# Designing a minibinder against a PadR-family protein

The target is a transcription regulator PadR N-terminal domain-containing protein, and the sequence used may cover only one domain of it. The site is helical, taking in residues near the N-terminus and a longer stretch further along the chain.

Target: MRGLLSFSILWLLLKKDMYGQELADELGRMRGTKPTPGTLYPALGELESSGQVEWIRKGRKKVYRLTEEGRRGALEACRYFCSAYGDIFREFTEAPKDEIEAQT

The binder has 64 residues and meets the site with two helices.

Starting design: MSPEEREILDIPRYYAPYADRFEGRIDAIARVATSDEDKAFVATGREMLSAFYFLHDLFERMAQ

Structure prediction before any mutation:
């Protein structure tokens, strides 16, 4: 659950730098429900601690952005997860009928 | 946008037809699932689909 939130944050920040409220709004538009501050900000903290996200203060707010490692990691994670899930989907739907019936 | 980034953005598009077929197979199993094993399989498959579709939608937004 938090892993998907963390990846979603990385992918949104690939598009542009954002305030926390902008991230929450965009996540809400994509998922149907905004993450709470108690969920969002710990996820941002974890990404910061791992060196994938940083921020600069602008006025009283933080503007979040990807580090170079965060950008590289986000792109690699996409390639890894899409290919891993996609390969499973392909192999299952191309599997012979016998494989499915063997479970019975 | 670099050529490498464009190639990575095309990965969800390549797999989307397979995800659609997999979803159909999961839905068919769900209609007749009675055992806990079958129900767990359906739940796992739906979690995988949810993760894939989330990334696909995110990438389509980035491409625009």
């Amino acid at each position: 659950m938090r892993g998907l939130l963390s990846f979603s944050i990385l992918w949104l920040l690939l598009k542009k730098d954002m305030y926390g409220q902008e991230l929450a709004d965009e996540l809400g538009r994509m998922r149907g429900t905004k993450p709470t501050p108690g969920t969002l900000y710990p996820a941002l903290g974890e990404l910061e601690s791992s060196g994938q996200v940083e921020w600069i203060r602008k006025g009283r707010k933080k503007v979040y952005r990807l580090t170079e490692e965060g950008r590289r990691g986000a792109l690699e994670a996409c390639r890894y997860f899409c290919s891993a899930y996609g390969d499973i989907f392909r192999e299952f739907t191309e599997a012979p009928k016998d494989e499915i019936e063997a479970q019975t | 946008m670099s050529p490498e980034e464009r190639e990575i953005l095309d990965i969800p598009r390549y797999y989307a037809p397979y995800a659609d077929r997999f979803e159909g197979r999961i839905d068919a199993i769900a209609r007749v699932a009675t055992s806990d094993e079958d129900k767990a399989f359906v739940a796992t498959g739906r979690e995988m689909l949810s993760a894939f579709y989330f990334l696909h939608d995110l990438f389509e937004r980035m491409a625009q």

All structures and effects here are computed, and none is experimentally confirmed. Each variant is made from the baseline, the best design so far, and compared with it.

## Contacts on the two binder helices

The first variant is I8L/Y14W/L55T. Binder Ile8 packs against target Leu75 and Cys78, binder Tyr14 hydrogen-bonds to target Arg90, and binder Leu55 rests on target Trp11 and Cys82. The variant is predicted to lose affinity and is dropped. Its placement on the target is uncertain, and no single change can be blamed.

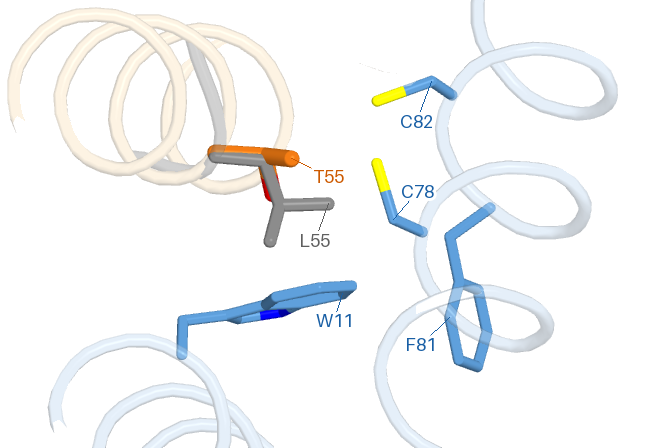
L55T, laid onto the earlier design's pose near target Trp11 and Cys82, with the old side chain gray, the new one orange and target residues blue. These views use one predicted model apiece and draw its polar contacts as dashes; the discussion ignores those that don't recur across predictions.

L49I alters a binder leucine lying against target Phe89. The modelled complex is about as tight, so the baseline stands. Isoleucine only grazes the ring, suggesting that this contact contributes little.

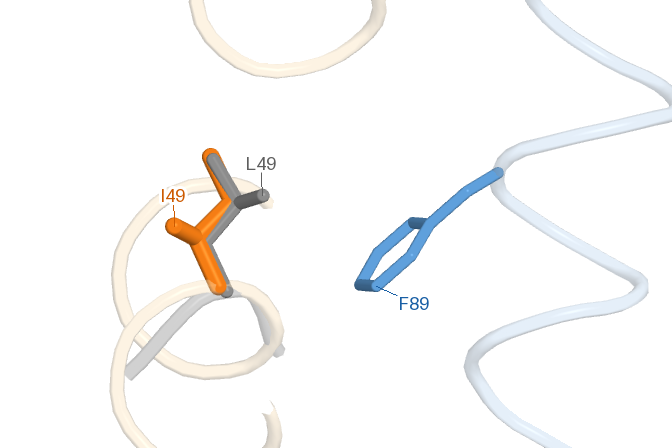
L49I and target Phe89, with the old binder laid onto the new pose.

R25N replaces a binder arginine that lies along target Phe92 and Ile100. The change hurts predicted binding and is discarded. No reliable pose emerges, so it is only a guess that asparagine is too short to cover this nonpolar surface.

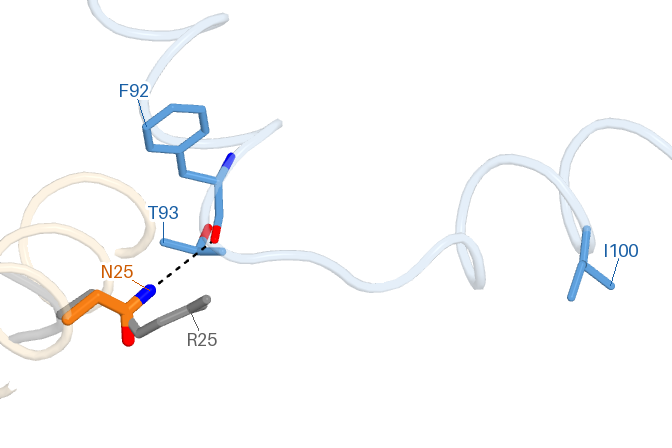
R25N near target Phe92, Thr93 and Ile100.

F41W enlarges a binder ring that touches target Phe92. Recognition is expected to continue essentially unaltered, and Phe41 stays. Tryptophan meets the same partner, so its extra area apparently adds nothing.

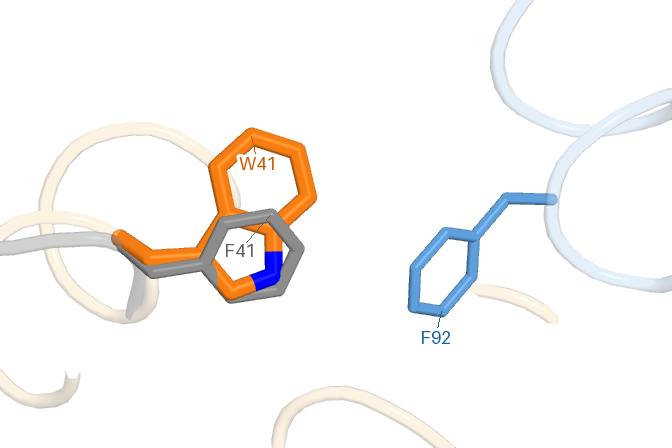
F41W and target Phe92, with the old binder laid onto the new pose.

L55V shortens the binder leucine on target Trp11 and Cys82. This variant is predicted to associate about as readily as the baseline and is not adopted. Valine keeps both partners and adds target Phe81 as neighboring contacts shift, so a smaller hydrophobic group seems tolerable.

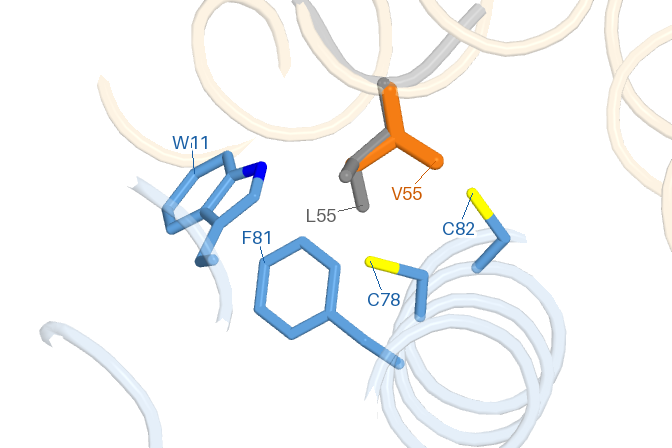
L55V among target Trp11, Phe81 and Cys82, with the old binder laid onto the new pose.

## Around target Phe89 and Leu4

Y18L replaces a binder tyrosine touching target Phe89, Arg90 and Glu94. The variant gains predicted affinity and becomes the baseline. Leucine keeps Phe89 and Arg90, while binder Ile11 and Pro12 now reach target Cys78. Binder Tyr14 and Tyr15 lose their hydrogen bonds to target Arg90 and Asp87. The smaller side chain may let the helix settle into nonpolar packing that outweighs those bonds.

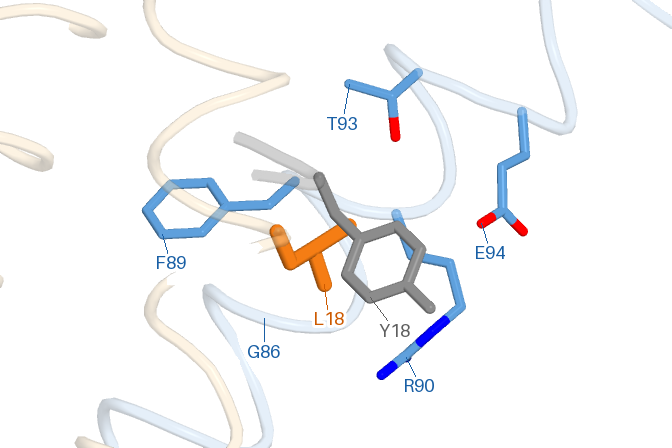
Y18L beside target Phe89, Arg90 and Glu94.

A51D puts a charge on a binder alanine that contacts target Leu4. The computed complex is much weaker, and Ala51 stays. Aspartate forms a salt bridge with target Arg31 and a hydrogen bond with target Tyr85, but binder Leu18 loses target Phe89. The new bonds probably cannot repay the cost of stripping water from a carboxylate and disturbing the packing.

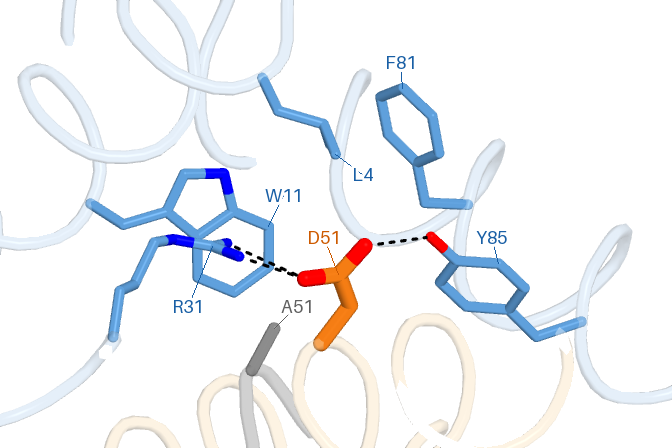
A51D among target Leu4, Arg31 and Tyr85.

## The patch around target Trp11 and Lys15

M62I swaps a flexible binder methionine, resting on target Leu14, for a branched residue. The change is predicted to hurt binding and is set aside. Isoleucine touches both Leu14 and target Lys15, while distant binder Ile11 loses target Cys78. These contacts offer no clear explanation.

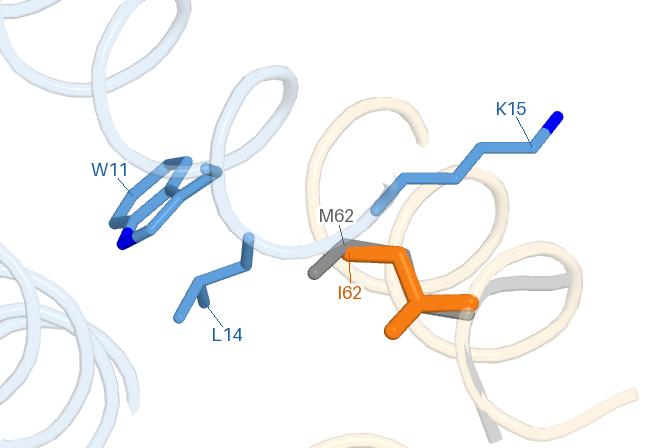
M62I near target Leu14 and Lys15, with the old binder laid onto the new pose.

V32E/R61E/M62I combines that change with two others. Binder Val32 has no consistent target contact, binder Arg61 sits near the like charge of target Lys15, and binder Met62 rests on target Leu14. Predicted recognition improves, and all three changes enter the baseline.

Glu61 forms a salt bridge with Lys15, Ile62 packs on Leu14 and Lys15, and Glu32 still has no regular partner. Since M62I alone is unfavorable, turning repulsion into attraction at position 61 is a plausible explanation, though no variant isolates it.

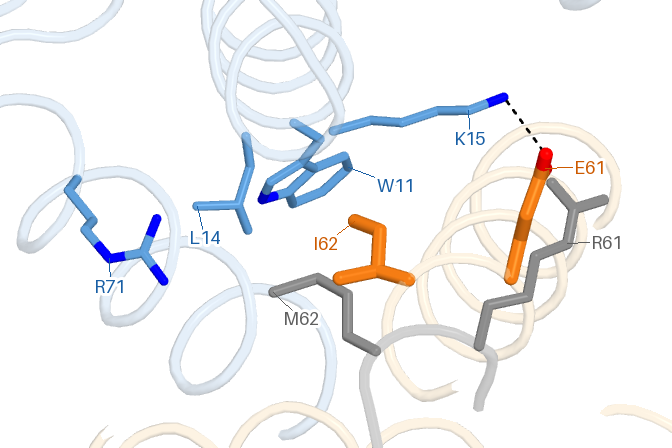
M62I and R61E near target Trp11, Leu14 and Lys15.

F54W enlarges a binder ring lying on target Leu12 and Met30. The variant is expected to associate more readily and becomes the baseline. Tryptophan keeps both partners and adds target Ser8 and Trp11, so its broader ring likely covers this mostly nonpolar patch more completely.

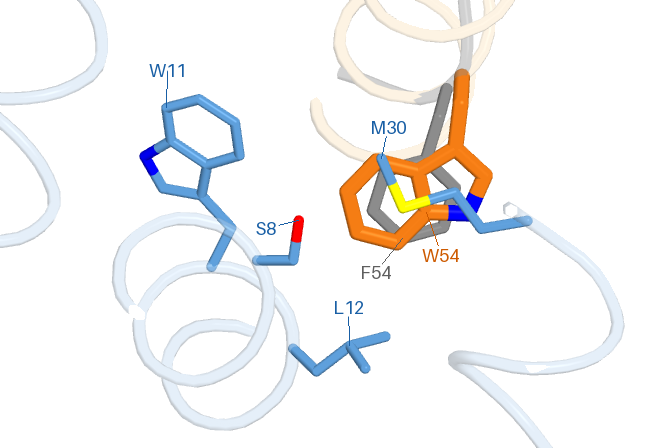
F54W among target Ser8, Trp11, Leu12 and Met30.

I62D places a charge where binder Ile62 packs on target Leu14 and Lys15. The variant loses a great deal of predicted affinity and is discarded. Despite the nearby lysine, aspartate makes no lasting contact, and binder Leu58 loses target Leu12. This position seems to need a nonpolar group to cover Leu14, as methionine and isoleucine both do.

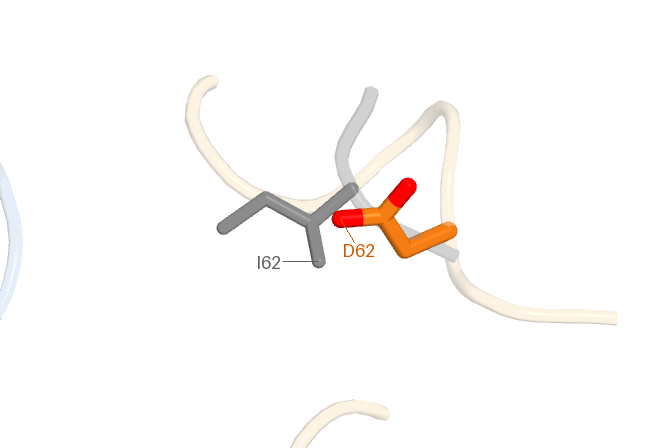
I62D, with the old binder laid onto the new pose and no target residue close enough to draw.

## The stretch from target Arg71 to Thr93

F41M removes the binder ring that meets target Phe92. The modelled complex is no different to speak of, and the baseline is unchanged. Methionine still reaches Phe92. With phenylalanine, tryptophan and methionine all comparable, this contact appears indifferent to the exact shape of a sizeable hydrophobic group.

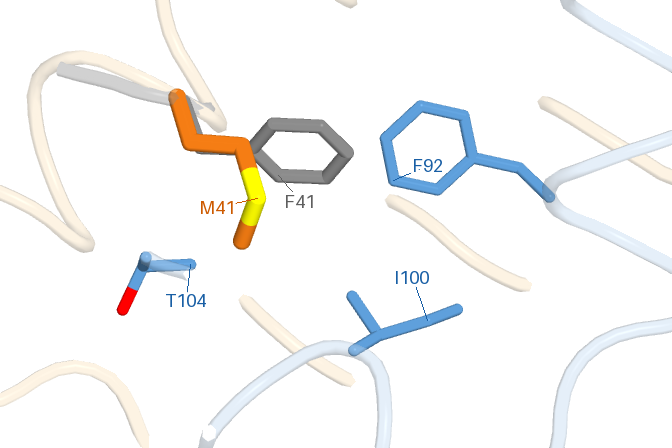
F41M near target Phe92, Ile100 and Thr104.

P12M replaces a binder proline nestled against target Cys78 and Cys82. The change badly hurts predicted binding, so proline stays. Methionine retains only Cys82, and binder Ile11, Leu18 and Phe52 lose target Cys82, Phe89 and Phe81, respectively. Proline's compact ring, or its constraint on the backbone, may be what seats this helix.

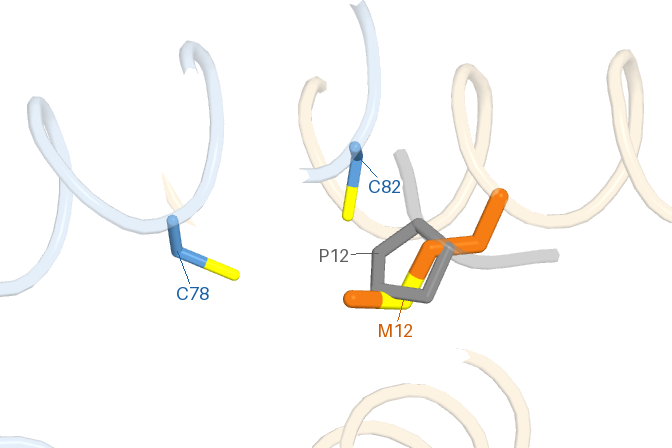
P12M beside target Cys78 and Cys82.

L18A/F22L/F52V shrinks three binder residues that share target Phe89. Leu18 also touches target Arg90, Phe22 touches target Phe92 and Thr93, and Phe52 touches target Phe81. Recognition is predicted to deteriorate sharply, and the variant is dropped. It has no dependable pose. Removing so much bulk probably hollows out the packing around Phe89, though the three effects cannot be separated.

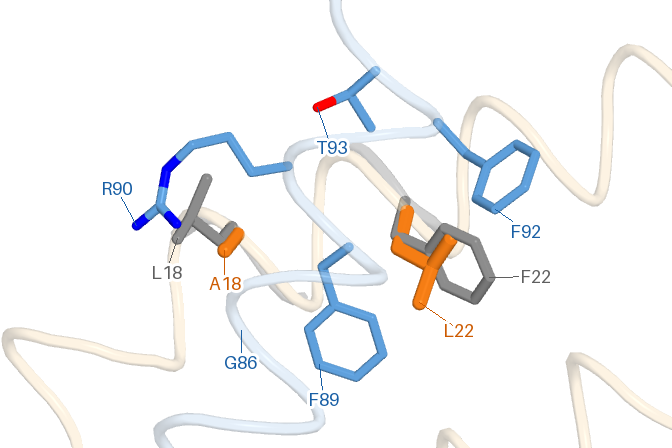
L18A and F22L near target Phe89, Arg90, Phe92 and Thr93, with the variant laid onto the earlier design's pose.

E5Q/P12V/A51S spans both helices. Binder Glu5 pairs with target Arg71 and touches target Leu75, binder Pro12 sits on target Cys78 and Cys82, and binder Ala51 just brushes target Leu4, Met30 and Phe81. The variant is expected to associate far less readily and is not kept.

Gln5 keeps Leu75 but loses the salt bridge, Val12 keeps only Cys82, and Ser51 meets target Tyr85. As with P12M, binder Leu18 and Phe52 lose target Phe89 and Phe81. That resemblance casts suspicion on replacing the proline, but any of the three changes could contribute.

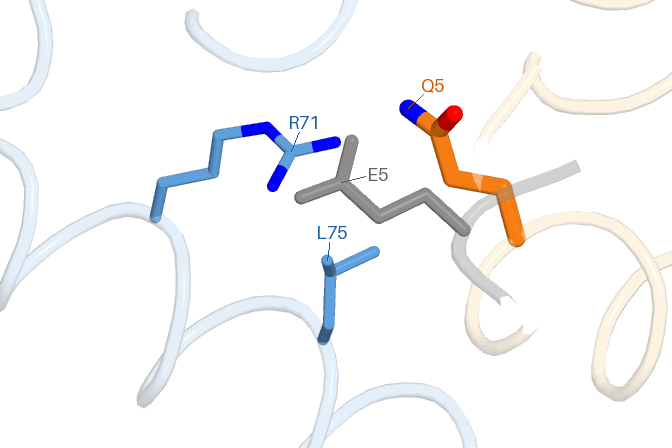
E5Q beside target Arg71 and Leu75.

## Side chains facing target Trp11

L55Y enlarges the binder leucine that now packs on target Trp11 and Phe81. The variant loses much of its predicted affinity, and Leu55 stays. Tyrosine adds target Leu4 and Met30 and a hydrogen bond to target Ser8. However, binder Pro12, Phe22 and Phe52 lose target Cys78, Thr93 and Phe81, respectively. A space that accepts leucine or valine is probably too small for this ring, which shifts the rest of the binder.

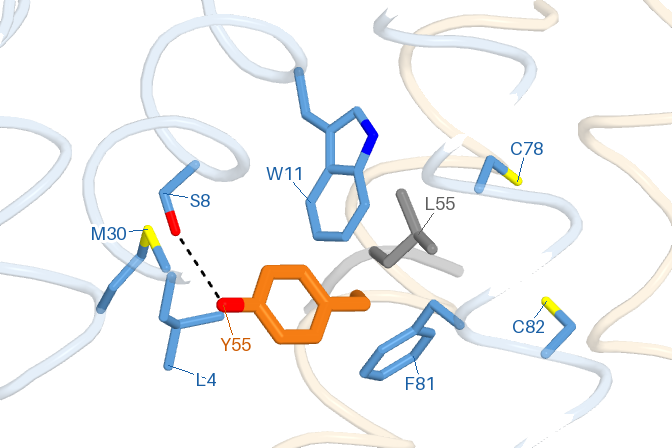
L55Y among target Leu4, Ser8, Trp11, Met30 and Phe81.

L58W enlarges a binder leucine touching target Trp11, Leu12 and Lys15. The computed complex is about equally tight, so Leu58 is retained. Tryptophan keeps those partners, adds target Met18 and hydrogen-bonds to the Trp11 backbone. Meanwhile binder Trp54 loses target Ser8 and binder Glu61 loses its packing on Lys15, so gains and losses may cancel.

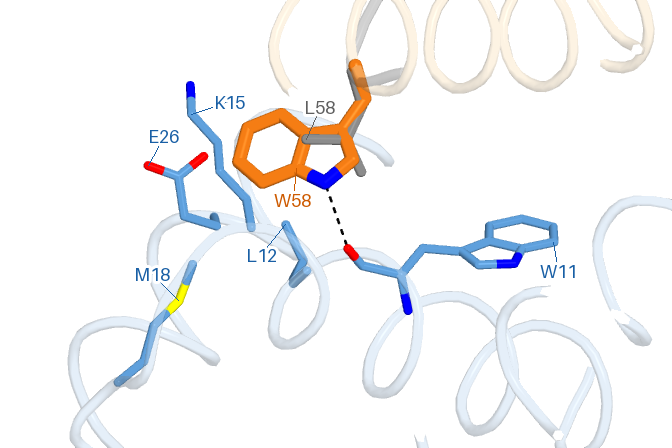
L58W near target Trp11, Leu12, Lys15 and Met18.

## The resulting complex

The best design carries Y18L/V32E/F54W/R61E/M62I. It is predicted to bind far better than the starting design, and its interface is modelled with confidence.

Final design: MSPEEREILDIPRYYAPLADRFEGRIDAIAREATSDEDKAFVATGREMLSAFYWLHDLFEEIAQ

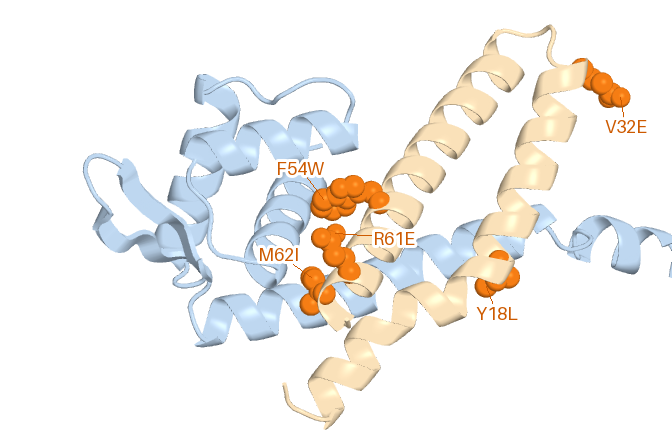
The whole final complex, with the target pale blue, the binder pale orange and side chains that differ from the start shown as orange spheres.

## What this target wants from a binder

The predictions favor well-fitted nonpolar packing on two target patches. Around target Phe89, binder Leu18, Phe22, Met48 and Phe52 form a hydrophobic cluster, with leucine preferred to tyrosine at 18. Along the same target stretch, binder Ile8, Ile11 and Tyr15 cover the surface near Cys78 and Cys82, where binder position 12 favors proline.

Around target Trp11, the predictions favor tryptophan at binder position 54, a modest aliphatic residue at 55 and a nonpolar residue at 62 to cover target Leu14. Binder positions 41, 49 and 58 accept the hydrophobic alternatives tried. At the edges, binder Glu5 and Glu61 complement target Arg71 and Lys15, though neither pairing is tested alone.

The predictions disfavor aspartate at binder positions 51 and 62, tyrosine at 55, asparagine in place of Arg25, replacing Pro12, and shrinking several residues around target Phe89 at once. An added hydrogen bond or salt bridge appears to be a poor trade when it disturbs the packing elsewhere.